# Designing a Nanobody Against a Phasin Family Protein

## The two chains and the site

The target is a phasin family protein from the Rhizobium/Agrobacterium group, possibly one domain of a longer protein. The binder is a nanobody, a single antibody domain that makes contact mostly through three loops, CDR1, CDR2 and CDR3. Every structure and every outcome described here was computed, not measured in a laboratory.

Target sequence: MDWNNILTKQADTARRAVQSVPRILSHPALSFDQCTRLLTEITSTRFKLDMIQARIVAEGAPLSFTTVAAQLGQIWAELSNATAQRLKAFDEPIAA

Starting nanobody sequence: EVQLVESGGGLVQAGGSLRLSCVASGISISSDVLAWYRQPPGNERDWVATIWLSITNYADSVKGRFTVSRDNAKNTLYLQMNSLEPEDTATYYCWDANNAIWGQGTLVTVSS

Predicted starting complex, target first:
Amino acid sequence: MDWNNILTKQADTARRAVQSVPRILSHPALSFDQCTRLLTEITSTRFKLDMIQARIVAEGAPLSFTTVAAQLGQIWAELSNATAQRLKAFDEPIAA
Amino acid sequence: EVQLVESGGGLVQAGGSLRLSCVASGISISSDVLAWYRQPPGNERDWVATIWLSITNYADSVKGRFTVSRDNAKNTLYLQMNSLEPEDTATYYCWDANNAIWGQGTLVTVSS
């Protein structure tokens, strides 16, 4: 496996997501369905990174690759948390 | 009570600068997705900028002139507005996406 190439592609995806996801979440007209689909996409990506990390270990690849995969996973965990908190606002809106 | 309160608006000459503040109370905004919107007279609210952690995004019309930032210790969102133009005249609102709450707005008037 070319873990450098795989993780570079995952890093590019994460970089794009940290720019786009907060912008999407900041839209007042974001629907419950749109927010749910976004959370589903983020969850799928987190699962993919868990599988990548497990494969790095199973193949005996350098531990530096697992460190990179874990750092990327933390970014997606933060995006997941922001999206989930936005989703909760549909259940309990706060009047201003 | 959960509130967002904007301040710092006023009358300024074209080419001037203003810094808007949005103070949050009753909630912590340190990890929230926060945005500035503006409503020009007689128009709908338009997106200006978004900040999440250290990640920022700007509308094309304000890129290079406006800077959004956050001071977590003061629970305050800022908008630094430079090189102001008459087209920037609007009521500016802060928005916390996580809590779905608007501030009351602060008026910015840019004269020629």

Both chains are numbered sequentially from their first residue. The site on the target has two helical stretches, one running from V18 to S26 and the other from E78 to A89, plus loop residues H27 and P28 and the tail residues I94 to A96. Much of it is nonpolar, with polar or charged points at Q19, S26, E78, Q85 and R86.

In the starting design, binder CDR1 residue V33 packed on target P22, L25 and S26. From CDR2, W52 covered P22, E78, L79 and A82, I55 lay on V18 and Q19, and T50 met P22 and S26. CDR3 supplied W95, against S26 and P28, and reached R86 and Q85 through A97 and N98. Each step below is compared with the working design, meaning the best found up to that point.

## CDR3 around L25, R86 and I94

Step 1 was A97S, in the middle of binder CDR3. The variant was a better predicted binder and became the working design. A97 had made a hydrogen bond to target R86 through its own backbone. S97 instead used its side chain to hydrogen bond to the backbone of target L25, while binder N98 lost its hydrogen bond to Q85. The serine hydroxyl, which alanine lacks, probably made the new contact worth the exchange.

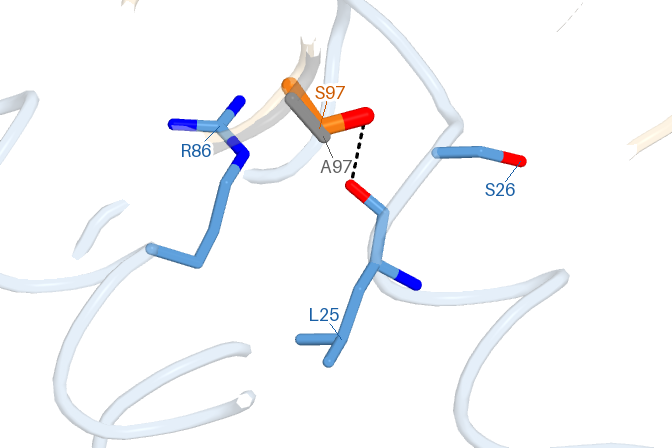
A97S beside target L25, S26 and R86, with the old side chain in gray, the new one in orange and the target's residues in blue. These views use one predicted model apiece and draw its polar contacts as dashes; the text goes by what most predictions agree on, which may be fewer bonds.

Step 2 was I101D, near the end of CDR3. It was predicted to bind worse, so S97 stayed in the working design with I101 unchanged. I101 had only brushed target I94, and D101 had no lasting contact. Binder V2 and N99 also came away from I94, and S97 lost its bond to L25. A negative charge is likely a poor neighbor for nonpolar I94.

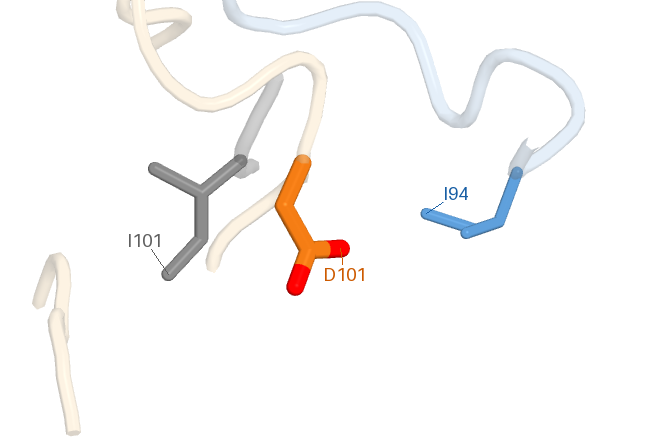
I101D beside target I94.

Step 3 was S97Y, a return to the middle of CDR3. This was a far poorer predicted binder and was not kept. The small serine had been bonded to the backbone of target L25. With tyrosine there, the model could not place the complex reliably, so no new contacts can be read. Tyrosine's much greater size may be what the spot could not take.

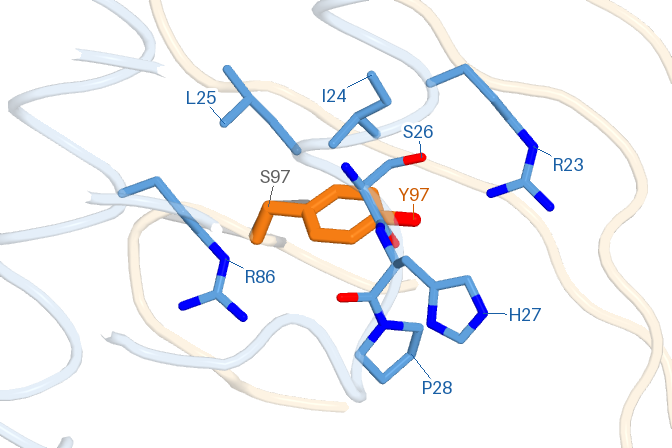
S97Y laid onto the earlier design's pose, with target R23, I24, L25, S26, H27, P28 and R86.

## CDR1, CDR2 and CDR3 across the first helix

Step 4 was D32S + N99R, one substitution in CDR1 and one in CDR3. Together they made a better predicted binder, and both were carried forward. Position 32 touched nothing on the target before or after. N99 had packed on target I94, whereas R99 made only marginal contact with A89. These contacts do not explain the gain, and the pair cannot be separated.

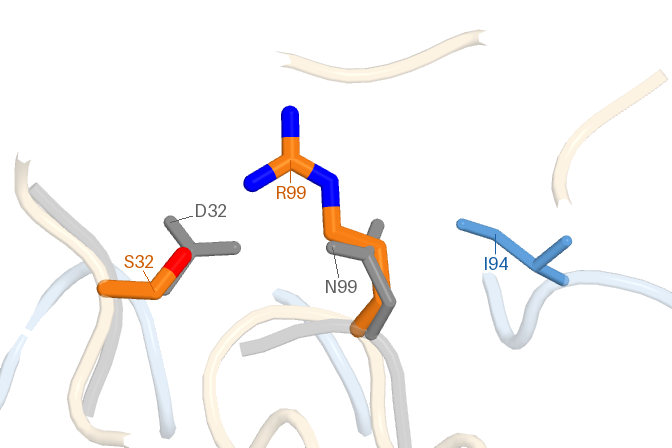
N99R and D32S, with target I94.

Step 5 was S97D + A100V, both in CDR3. The pair was predicted to bind far worse, and the working design stood. S97 had held the backbone of target L25, and A100 had grazed R86 and A89. The variant had no trustworthy placement, so its contacts are unknown. D97 adds a charge and V100 adds bulk; either might have been at fault.

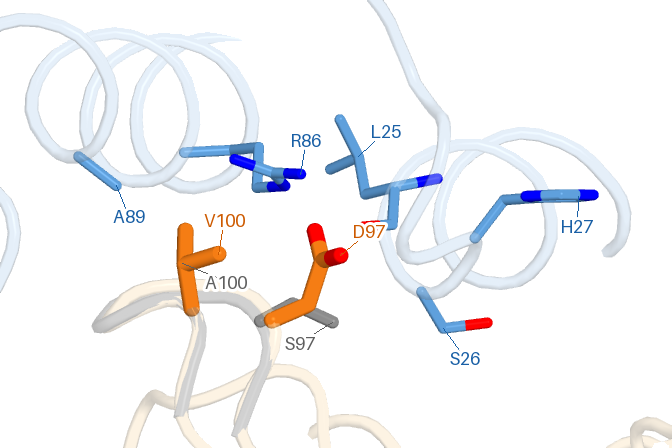
S97D and A100V laid onto the earlier design's pose, with target L25, S26, H27, R86 and A89.

Step 6 was V33T + I55L, in CDR1 and CDR2. It was a far poorer predicted binder and was set aside. V33 had packed on target P22, L25 and S26, and I55 on V18 and Q19. Again the prediction settled on no dependable arrangement. Threonine is more polar than valine, which may suit P22 and L25 less well, but the change at I55 could equally be responsible.

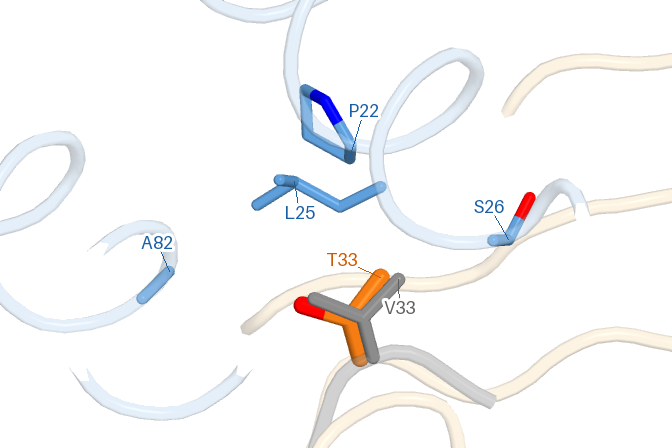
V33T beside target P22, L25, S26 and A82.

Step 7 was S97A, which put the starting residue back into the newer background. The variant was predicted to bind worse, so S97 was retained. A97 lost the side-chain bond to the backbone of target L25, packed on S26 and regained its own backbone hydrogen bond to R86. Binder W52 shifted too, gaining V18 and losing A82. As in step 1, the serine hydroxyl seems to be worth more than the contact with R86.

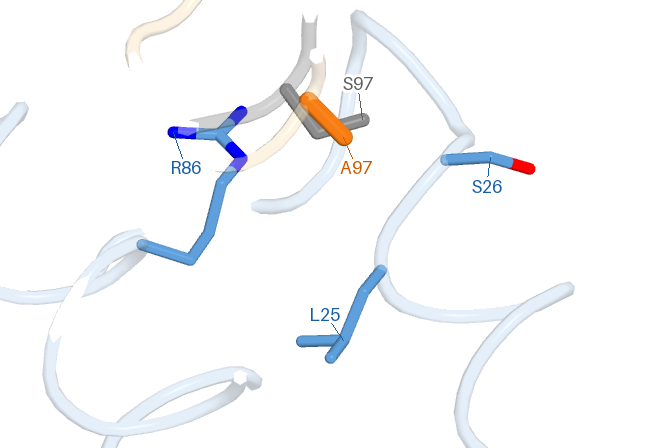
S97A beside target L25, S26 and R86.

Step 8 was T50K + A100W, in CDR2 and CDR3. Its predicted binding was far worse, and neither substitution was kept. T50 had packed on target P22 and S26 and hydrogen bonded to S26, while A100 had only a glancing contact with R86 and A89. No reliable pose emerged. Both new side chains are much larger than the ones they replaced, so crowding is a plausible cause.

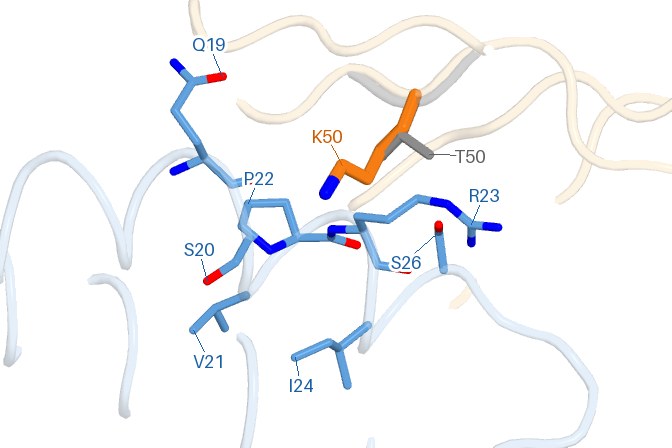
T50K laid onto the earlier design's pose, with target Q19, S20, V21, P22, R23, I24 and S26.

## CDR1 and CDR2 facing E78 and Q19

Step 9 was S28D + S31R, both in CDR1. The pair was a better predicted binder and entered the working design. Neither serine had touched the target. D28 still did not, but R31 formed a salt bridge with target E78. Pairing a positive charge with that negative one probably helped, although D28 was never tested apart from it.

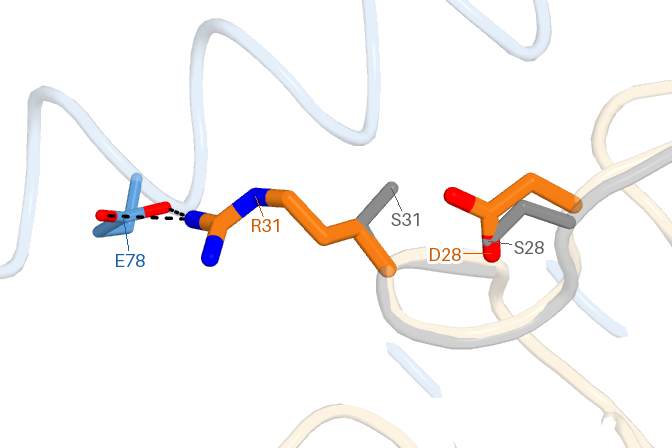
S31R and S28D, with target E78.

Step 10 was W52L + L53Q, side by side in CDR2. It was predicted to bind far worse, leaving the working design as it was. W52 had spread over target P22, E78, L79 and A82, and L53 had lightly touched E78. The complex could not be modelled with confidence. Leucine is smaller than tryptophan and would be expected to cover less of that surface, though L53Q may have contributed.

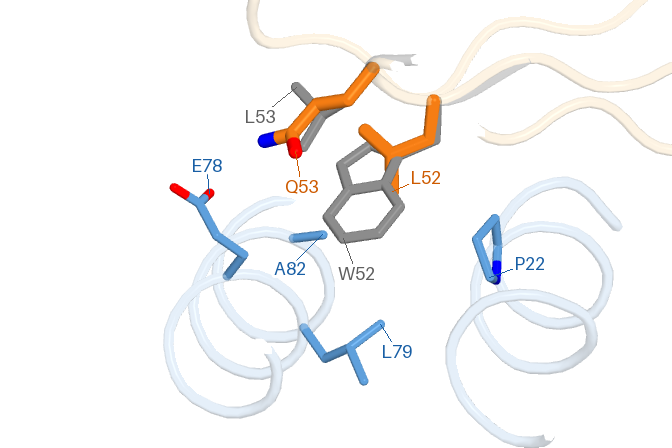
W52L and L53Q laid onto the earlier design's pose, with target P22, E78, L79 and A82.

Step 11 was N57V + I101L, in CDR2 and CDR3. Predicted binding was about the same, and the working design was left unchanged. The N57 side chain had hydrogen bonded to the backbone of target Q19; V57 packed on Q19 instead. I55 lost its contact with Q19, and L101 lost the packing I101 had made on I94. The new packing by V57 may have offset some of these losses.

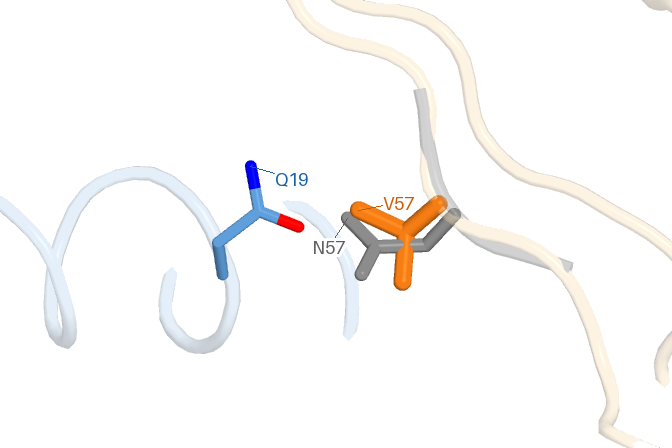
N57V beside target Q19.

## The nonpolar core and its polar edge

Step 12 was I55T + A100Q, in CDR2 and CDR3. The result was a poorer predicted binder, and it was not adopted. T55 still packed on target V18 and Q19, as I55 had. Q100 packed on R86 and hydrogen bonded to it, where A100 had merely grazed A89. On contacts alone this looks like a gain, so they do not explain the decline.

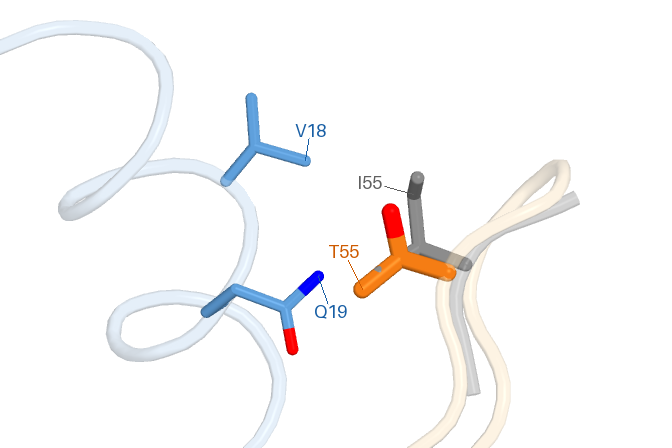
I55T beside target V18 and Q19.

Step 13 was R31K + V33I, both in CDR1. It was predicted to bind far worse and was dropped. K31 kept the salt bridge with target E78. I33 held P22 and L25 but exchanged S26 for A82. Elsewhere T50, W52 and I55 each lost a packing contact, even as S97 and N98 gained some. The extra bulk of isoleucine may have disturbed its CDR2 neighbors, but the lysine cannot be ruled out.

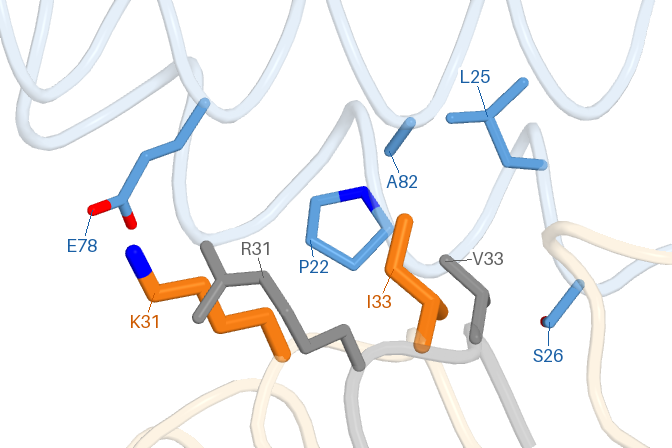
V33I and R31K, with target P22, L25, S26, E78 and A82.

Step 14 was V33T + N98H, in CDR1 and CDR3. This was a far poorer predicted binder, so the working design remained. T33 kept target P22 and S26 but lost L25, and H98 packed on Q85 just as N98 had. I55 also lost Q19, and S97 lost its bond to the backbone of L25. Threonine's polarity may again have suited the nonpolar surface less well, though N98H was changed alongside it.

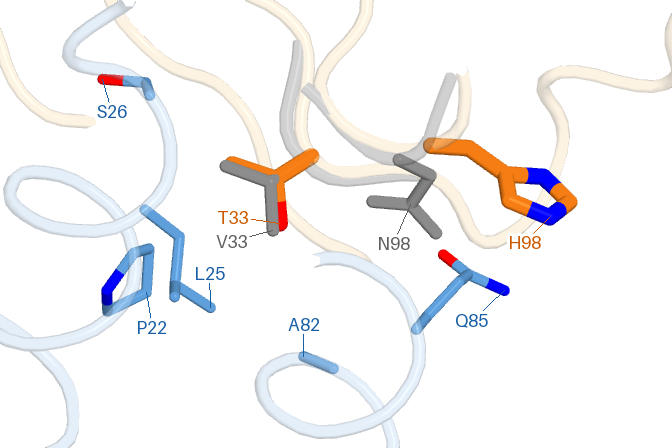
V33T and N98H, with target P22, L25, S26, A82 and Q85.

Step 15 was W95Y + R99I, both in CDR3. Its predicted binding was far worse, and W95 and R99 were kept. Y95 still packed on target S26 and P28 but lost the side-chain hydrogen bond W95 had made to the backbone of S26. I99 packed on I94, as R99 had in the working design. S97 also lost its bond to L25. The missing hydrogen bonds are a likely part of the cause.

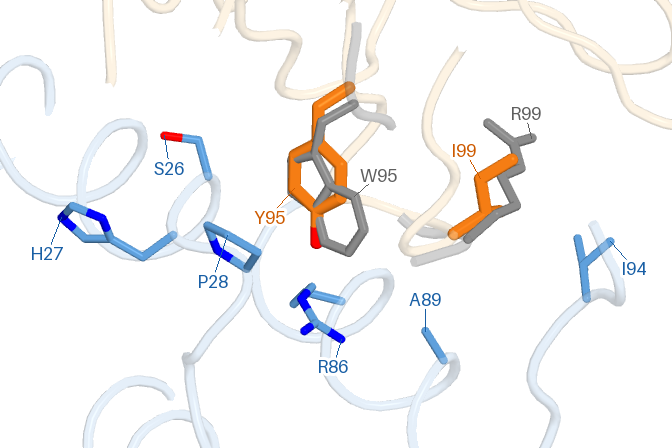
W95Y and R99I, with target S26, H27, P28, R86, A89 and I94.

Step 16 was I27T + S97T, in CDR1 and CDR3. The pair was predicted to bind worse and was not taken up. T97 kept the hydrogen bond to the backbone of target L25 and added packing on L25, S26 and R86. Position 27 touched nothing in either version. The contacts therefore leave the drop unexplained.

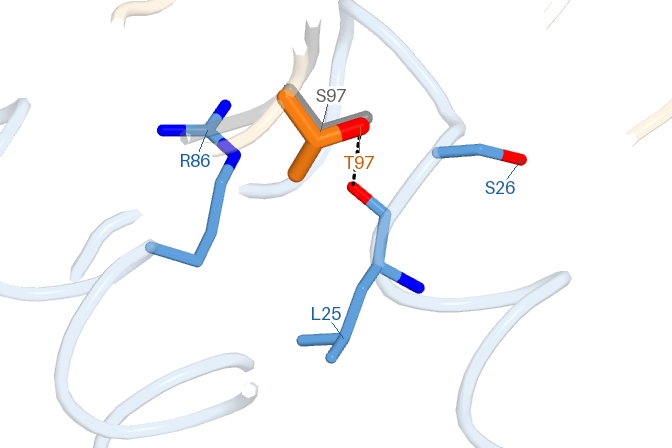
S97T beside target L25, S26 and R86.

## Beneath CDR1 and along CDR2

Step 17 was A35T + T56P, in CDR1 and CDR2. It matched the working design in predicted binding and did not replace it. T35 packed on target S26, which A35 had barely met, while position 56 stayed at the margin of Q19. I55 lost its contact with Q19, which may have balanced the gain at S26.

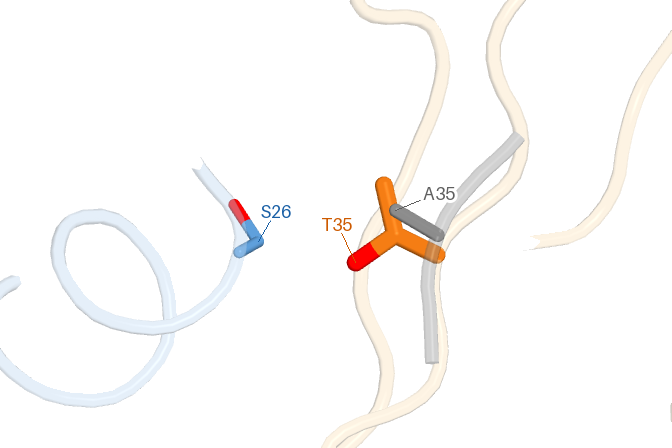
A35T beside target S26.

Step 18 was T50P + I55V, both in CDR2. This was a far poorer predicted binder, and the working design held. T50 had packed on target P22 and S26 and hydrogen bonded to S26, and I55 had covered V18 and Q19. The variant yielded no pose worth interpreting. Proline cannot offer the hydroxyl that threonine has, a plausible loss beside S26, but I55V was changed at the same time.

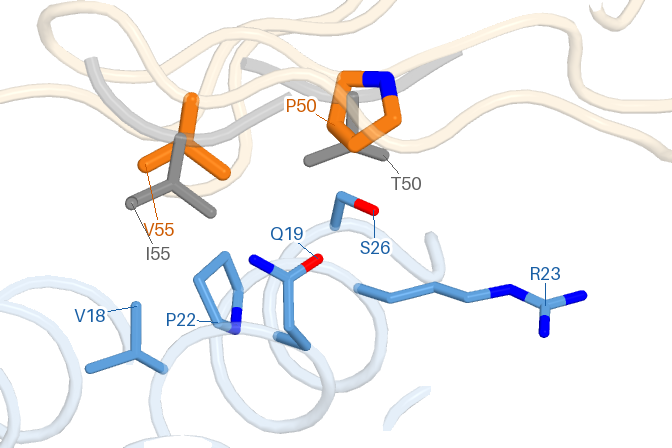
T50P and I55V laid onto the earlier design's pose, with target V18, Q19, P22, R23 and S26.

## The best design

The best design was the one reached at step 9. It differs from the start by S28D, S31R, D32S, A97S and N99R, and it is a far better predicted binder than the starting nanobody.

Best design sequence: EVQLVESGGGLVQAGGSLRLSCVASGIDISRSVLAWYRQPPGNERDWVATIWLSITNYADSVKGRFTVSRDNAKNTLYLQMNSLEPEDTATYYCWDSNRAIWGQGTLVTVSS

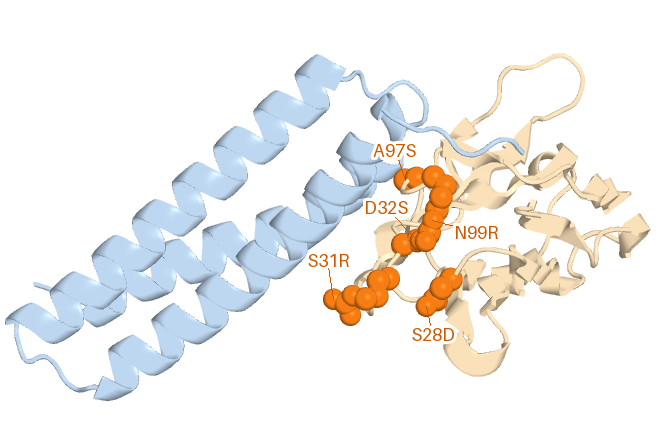
The whole final complex, with the target in pale blue, the binder in pale orange and the side chains that differ from the start as orange spheres.

## What this target wants from a binder

The predictions favor a nonpolar center with a few well-placed polar contacts around it. At binder position 33, they favor valine against target P22, L25 and S26. Threonine and isoleucine both came with far worse results, though always alongside another substitution. W52 and I55 cover the neighboring surface, and every change tried there accompanied a decline, again never alone.

Position 97 has the clearest evidence. Serine, bonded to the backbone of L25, was favored over alanine in two backgrounds, and tyrosine was far worse on its own. Threonine and aspartate also fared badly, but in pairs. A small side chain with a hydroxyl is the best guide, although threonine shows that keeping the hydrogen bond is not enough.

Near target E78, the predictions favor a positive charge at position 31. Arginine arrived with a gain, and lysine kept the salt bridge in a pair that failed. Near S26, they favor keeping T50 and W95, whose replacements came only in far poorer pairs. R99 belongs to a favorable pair, but its own share is unknown.

Position 101 should stay nonpolar beside I94: aspartate alone was worse, while leucine, paired with N57V, made little difference. Position 100 is best left as alanine, since valine, tryptophan and glutamine all appeared in poorer pairs. Positions 35, 56 and 57 look more tolerant, though they too were tested only in company.

The broader lesson is that adding contacts did not reliably improve predicted binding. What the predictions favor is keeping the nonpolar center intact, matching charge at E78, and avoiding bulk at position 97 or a negative charge facing I94.